# Side-chain swaps in a minibinder against MepB

The target is the Mep operon protein MepB, and the sequence used may be one domain of it. Its site combines strands bearing aromatic and polar side chains with loops rich in lysine.

Target sequence: MNKGGVFLNNFNDTIRHLNNIVYKPNNLIITNLKEEKQNAEYAGCLFHLNNKTIRFRKSKITPNKIGQFVSFWEKDDDMQNQAFSYDATPDLLVITCIDDNKLGQFIFPKDILLKEKILRTQNQKGKMAMRIYPIWDTPVSNQAKNSQMWQLQYFVDLSDHNNLPIDKLLHLYS

Starting sequence of the 78-residue minibinder: NEEQELKDFETIMKLIEKLAEMEEKGEPNDDSNQLKGKIIASLYDFKENSPNGKLRAILRKDFKEKFGLLSDSDDDDQ

Predicted structure:
Amino acid sequence: MNKGGVFLNNFNDTIRHLNNIVYKPNNLIITNLKEEKQNAEYAGCLFHLNNKTIRFRKSKITPNKIGQFVSFWEKDDDMQNQAFSYDATPDLLVITCIDDNKLGQFIFPKDILLKEKILRTQNQKGKMAMRIYPIWDTPVSNQAKNSQMWQLQYFVDLSDHNNLPIDKLLHLYS
Amino acid sequence: NEEQELKDFETIMKLIEKLAEMEEKGEPNDDSNQLKGKIIASLYDFKENSPNGKLRAILRKDFKEKFGLLSDSDDDDQ
């Protein structure tokens, strides 16, 4: 019953699990599911959830460092690695975090990713990776605390199946 | 080719060393996290275009031991 020991090593297993416990029960229907192979280390995939387009990742715990790490990158025309562009990105970047028996999702609209300089535009390079801080992590540096502060506005804690934050979940996916 | 493969190896090795120095004393920051992303993407490219798996394995082992951000490649061998 506890999901803390679940071994989810590819995007299909991760998405199937989330579909069963989160999406299907809340009438959020997955369509057009496909892998983003270059981000397979982080379960990278794309899908539609009702009318929203989703880029999906599963973050990794970093040894001896607070928070979790995730990457998301693409190729430019010269086959060099770059951040995803605002113009071409899906509506949401969804990052699933697992730590033992804790489970959560950051559901980031593209406009907050733009505001936080994660997405590439003609005026900013964007970022190819980021560190995220679920509610159960306690970062100590000011930069990490500031990051957690804005990130938690888009976070849903899914650890307690008997007390899912359904209103926030549906709002972020709407 | 082998000459370009060695250049890529040395470039990635230097990036890994730089990252280790940046994170020696504290929490990761935006700069070190961006460098991690660059290294991960470069290791993906090296894996795809390297006929010599030995150099790739050396880099992946070193990065994984220091930062733990890669999957265990033993799973791919069954």

The binder lays its second helix across MepB's Phe69 and Trp73, with loops adding further contacts. All structures and effects on binding described here come from computation, not experiment.

## 1. Position 44

Glycine in place of Tyr44 ranks worse than the starting design. This tyrosine, in the binder's second helix, rests against MepB's Gln38 and Trp73. Glycine removes the ring and tends to loosen helices, and either effect could explain why the mutant has no reliably predicted placement.

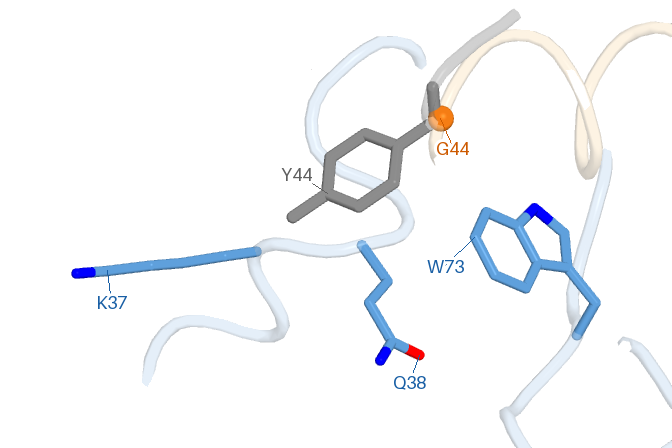
Glycine (orange) in place of the binder's Tyr44 (gray), with MepB's Lys37, Gln38 and Trp73 (blue). Each close-up shows one of several predicted models, with close polar atoms joined by dashes; the text goes by what most predictions agree on, which may be fewer bonds.

## 2. Positions 27, 28, 38 and 69

This mutant has tryptophan in place of Glu27, leucine in place of Pro28, glutamine in place of Lys38 and isoleucine in place of Leu69. It ranks far worse. In the binder's original loops, Glu27 hydrogen-bonds to MepB's Val140 and Ser141, Pro28 meets its Lys65 and Arg131, and Leu69 lies against its Thr62 and Phe69. Disturbing these loops may be costly, but the new arrangement is uncertain and no swap can be singled out.

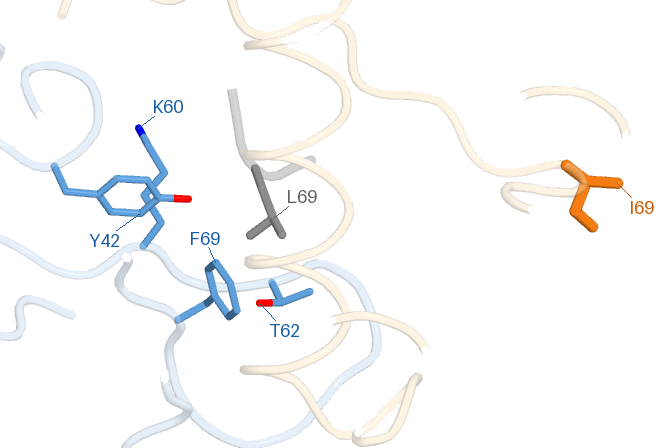
Isoleucine in place of Leu69, overlaid on the earlier pose beside MepB's Tyr42, Thr62 and Phe69.

## 3. Positions 23, 34, 44 and 70

With tryptophan in place of Glu23, methionine in place of Gln34, asparagine in place of Tyr44 and proline in place of Leu70, the design is predicted to bind worse. No dependable pose emerges. Methionine cannot reproduce glutamine's hydrogen bond to the backbone of MepB's Met128, and the binder again loses its ring at position 44. Both losses may contribute.

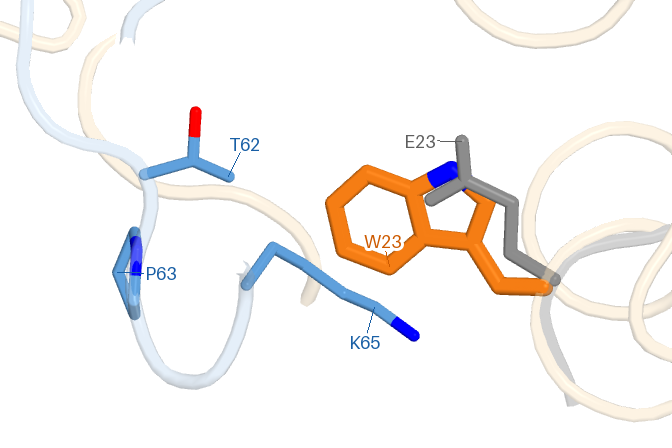
Tryptophan in place of Glu23, overlaid on the earlier pose beside MepB's Thr62, Pro63 and Lys65.

## 4. Positions 30, 41, 42 and 45

The second helix receives glutamate in place of both Asp30 and Asp45, lysine in place of Ala41 and threonine in place of Ser42, and the mutant ranks far worse. The two aspartates form salt bridges with MepB's Lys127 and Lys75, respectively, while the alanine fits against its Trp73 and Asn81. Longer side chains may crowd this face, although the mutant's placement is too uncertain to show it.

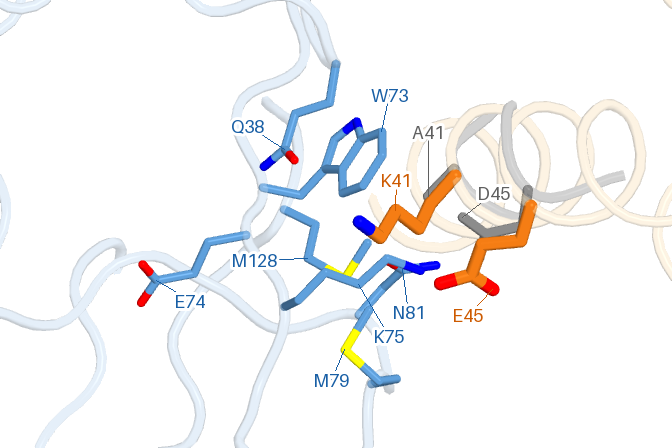
Lysine in place of Ala41 and glutamate in place of Asp45, overlaid on the earlier pose near MepB's Trp73, Lys75 and Asn81.

## 5. Position 45

Valine in place of Asp45 ranks far worse. The aspartate pairs with MepB's Lys75 and hydrogen-bonds to its Asn81. Valine can do neither, and the prediction no longer settles on a pose. This single swap suggests that these polar contacts help anchor the helix.

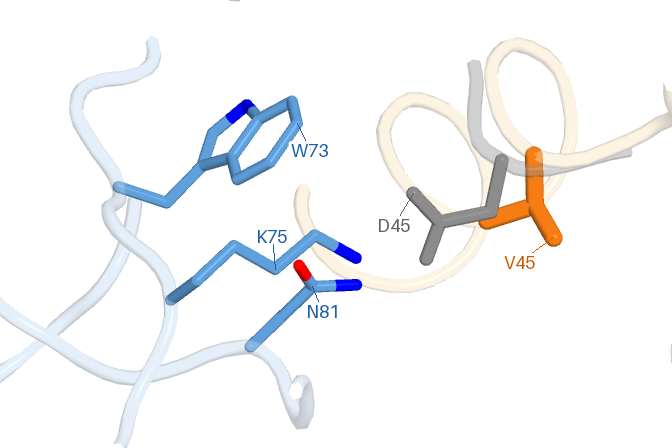
Valine in place of Asp45, overlaid on the earlier pose near MepB's Trp73, Lys75 and Asn81.

## 6. Positions 37, 42, 69 and 70

A mutant with glutamate in place of both Gly37 and Leu69, asparagine in place of Ser42 and lysine in place of Leu70 is predicted to bind far worse. The binder's Gly37 grazes MepB's Phe69, and its Leu69 leans on the same ring. Charges probably suit this nonpolar patch poorly, but the mutant has no trustworthy pose and the swaps cannot be separated.

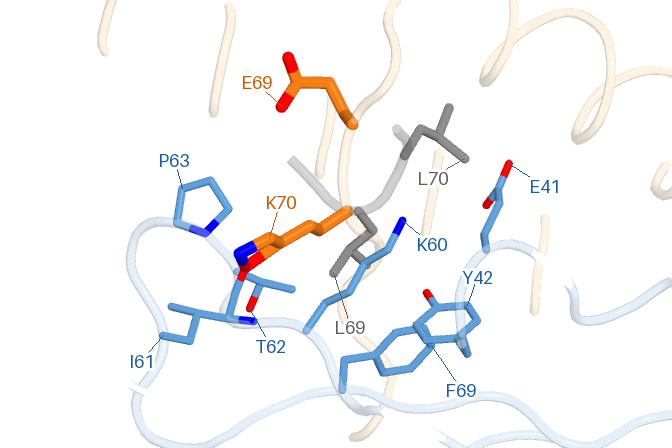
Glutamate in place of Leu69 and lysine in place of Leu70, with MepB's Glu41, Tyr42, Lys60, Thr62 and Phe69.

## 7. Position 40

Glutamate in place of Ile40 ranks far better, replacing the starting sequence as the best design so far. Isoleucine, in the second helix, offers only nonpolar contact with MepB's Tyr42 and Phe69. Glutamate leaves the phenylalanine but stays against the tyrosine, and it hydrogen-bonds to MepB's Tyr42 and Ser71. Giving these hydroxyl-bearing residues a polar partner probably explains the gain. Meanwhile, the binder's Leu69 trades a backbone hydrogen bond to MepB's Tyr42 for contact with the target's Lys60.

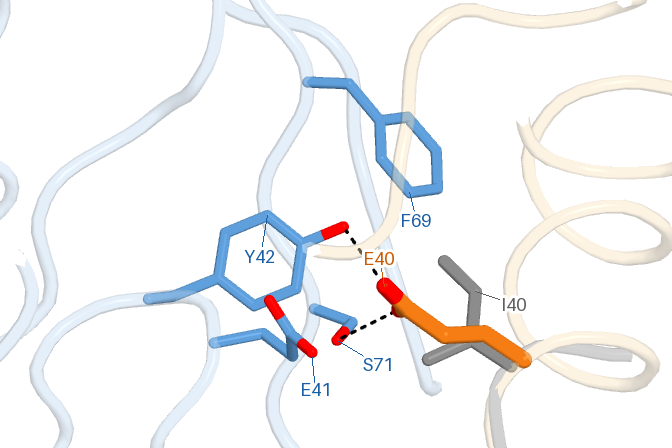
Glutamate in place of Ile40, with MepB's Glu41, Tyr42, Phe69 and Ser71.

## 8. Position 33

Aspartate in place of Asn33 ranks about the same as the best design so far and is not kept. Both side chains reach from the second helix to MepB's Phe69, and aspartate adds a salt bridge to the target's Arg131. The cost of stripping water from the charges may cancel that benefit.

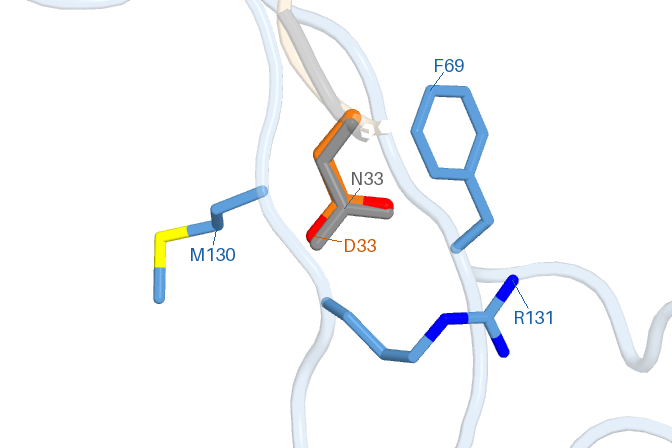
Aspartate in place of Asn33, with MepB's Phe69, Met130 and Arg131.

## 9. Position 40

With leucine in place of Glu40, predicted binding is far worse. Like isoleucine, leucine touches MepB's Tyr42 and Phe69 but lacks the hydrogen bonds to its Tyr42 and Ser71. The binder's Leu69 regains its backbone hydrogen bond, apparently without compensating. This supports a preference for polar contacts at position 40, where glutamate stays.

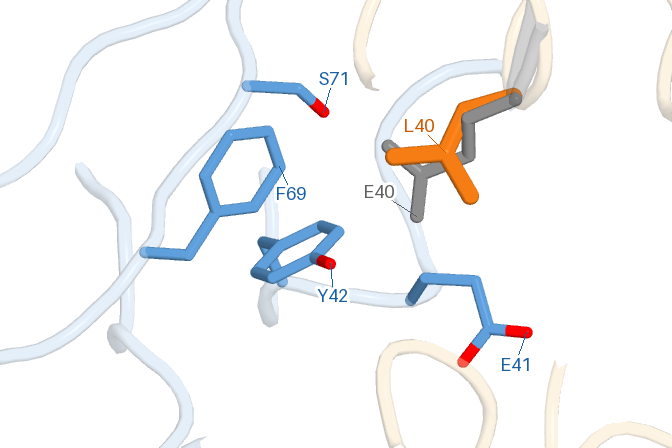
Leucine in place of Glu40, with MepB's Glu41, Tyr42, Phe69 and Ser71.

## 10. Position 71

Tyrosine in place of the binder's Ser71 ranks worse. This loop serine hydrogen-bonds to MepB's Glu41 through both backbone and side chain, whereas tyrosine only brushes the target's Glu41 and Lys60. Tyrosine also has a hydroxyl, but its bulky ring probably prevents the same geometry.

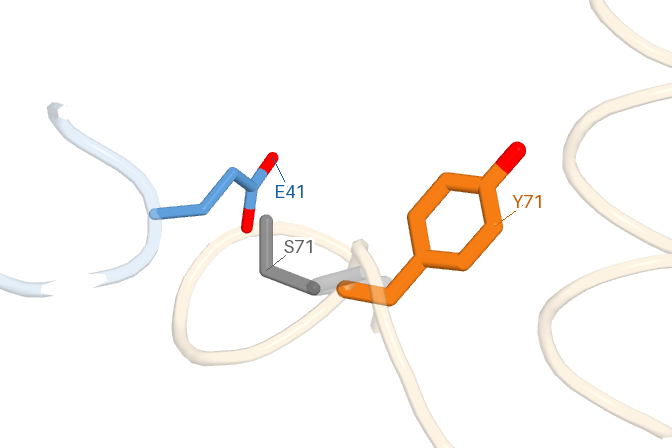
Tyrosine in place of the binder's Ser71, with MepB's Glu41.

## 11. Positions 36, 38, 40 and 44

Methionine in place of Lys36, leucine in place of Lys38, asparagine in place of Glu40 and alanine in place of Tyr44 together rank worse. Asparagine preserves the hydrogen bonds to MepB's Tyr42 and Ser71, while alanine still touches its Trp73 but loses its Gln38. The smaller side chain at 44 or the neutral one at 40 could be responsible. New contacts elsewhere, including a hydrogen bond from the binder's Asn33 to MepB's Arg131, do not rescue the mutant.

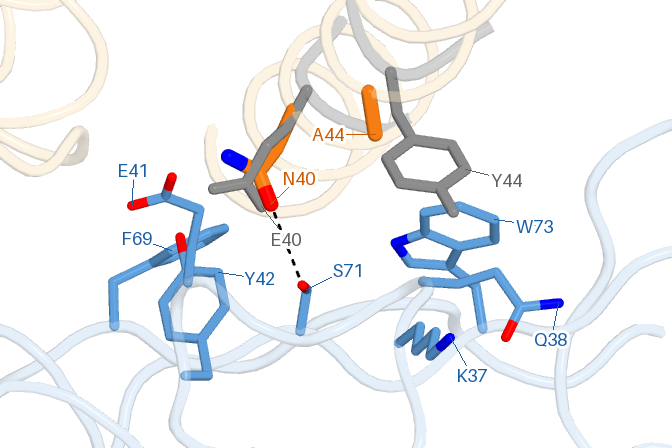
Asparagine in place of Glu40 and alanine in place of Tyr44, with MepB's Gln38, Tyr42, Ser71 and Trp73.

## 12. Position 34

Lysine in place of Gln34 gives a mutant predicted to bind far worse. The glutamine, in the second helix, lies along MepB's Lys127 and hydrogen-bonds to the backbone of its Met128 and Ala129. Lysine lacks the amide and would bring like charges together, plausible reasons why no convincing complex is predicted.

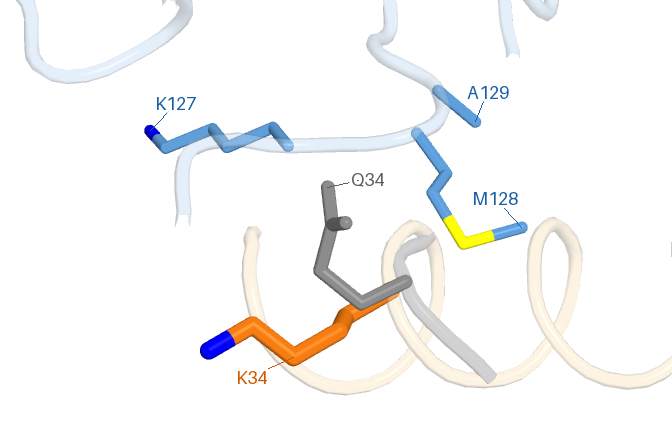
Lysine in place of Gln34, overlaid on the earlier pose beside MepB's Lys127, Met128 and Ala129.

## 13. Positions 23, 40, 60 and 70

This mutant combines aspartate in place of Glu23, proline in place of Glu40, glutamine in place of Arg60 and isoleucine in place of Leu70. It ranks far worse and cannot be placed reliably. Proline is a likely suspect, since it forfeits the hydrogen bonds to MepB's Tyr42 and Ser71 and may kink the helix. The other swaps could also matter, as the binder's Glu23 contacts MepB's Lys65.

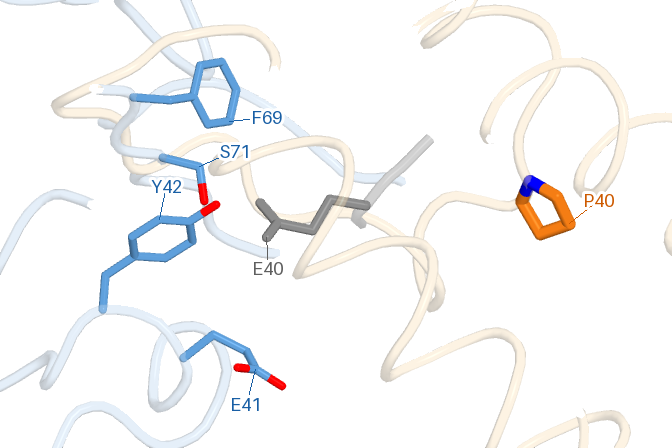
Proline in place of Glu40, overlaid on the earlier pose near MepB's Tyr42, Phe69 and Ser71.

## 14. Positions 27, 33, 45 and 78

With arginine in place of Glu27, threonine in place of Asn33, alanine in place of Asp45 and tyrosine in place of Gln78, the design ranks far worse. Its pose is unresolved. Alanine cannot pair with MepB's Lys75, which echoes the valine mutant, and arginine reverses the charge that faces the target's Val140 and Ser141. Either swap may contribute.

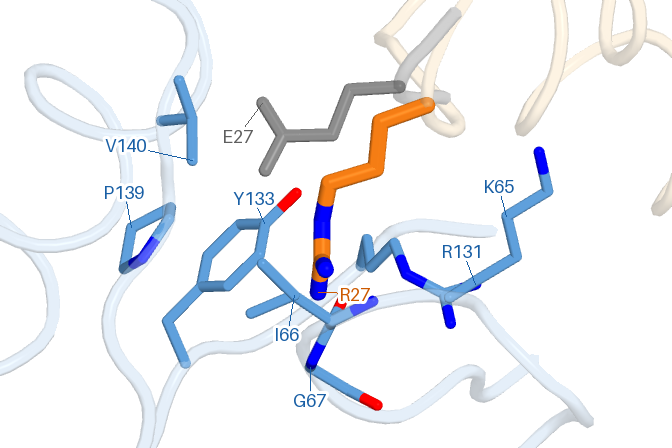
Arginine in place of Glu27, overlaid on the earlier pose near MepB's Lys65, Arg131, Tyr133 and Val140.

## 15. Positions 36, 38, 51 and 70

This mutant has methionine in place of Lys36, glutamine in place of Lys38, lysine in place of Pro51 and glycine in place of Leu70. It ranks better, and all four swaps are kept. Methionine maintains the contact with MepB's Phe69 while removing a positive charge near its Arg131. Binder positions 38 and 70 still only skim the target, position 51 makes no steady contact, and the binder's Gln34 loses its hydrogen bond to MepB's Ala129.

Relief of repulsion is a plausible explanation, but methionine is never tested alone, and it also appears in mutant 11, which ranks worse.

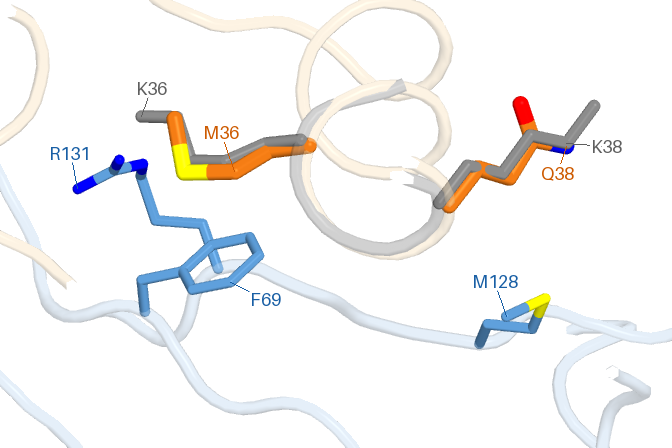
Methionine in place of Lys36 and glutamine in place of Lys38, with MepB's Phe69, Met128 and Arg131.

## The design and its interface

Mutant 15 is the best overall and is predicted to bind far better than the start. It carries Glu40 from mutant 7, together with Met36, Gln38, Lys51 and Gly70.

Final sequence: NEEQELKDFETIMKLIEKLAEMEEKGEPNDDSNQLMGQIEASLYDFKENSKNGKLRAILRKDFKEKFGLGSDSDDDDQ

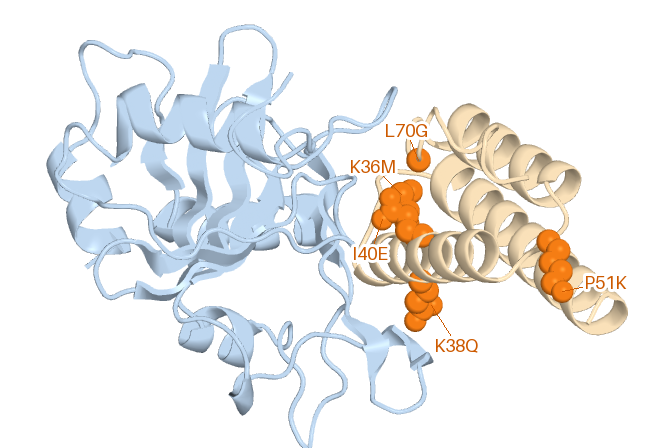
The whole final complex, with MepB pale blue, the binder pale orange and side chains that differ from the start as orange spheres.

The predictions favor a second helix whose polar groups match specific partners on MepB. Single swaps support glutamate at binder position 40 for the target's Tyr42 and Ser71, aspartate at 45 for its Lys75 and Asn81, glutamine at 34 for its Met128 backbone, and tyrosine at 44 for its Gln38 and Trp73. They also favor serine over tyrosine at binder position 71, although that serine is not among the final design's main contacts.

Combined swaps suggest, less firmly, that the binder does well with small residues at 37 and 41, an uncharged one at 36, acids at 27 and 30, proline at 28 and leucine at 69. The predictions disfavor nonpolar replacements at 40 or 45, lysine at 34 and loss of the ring at 44.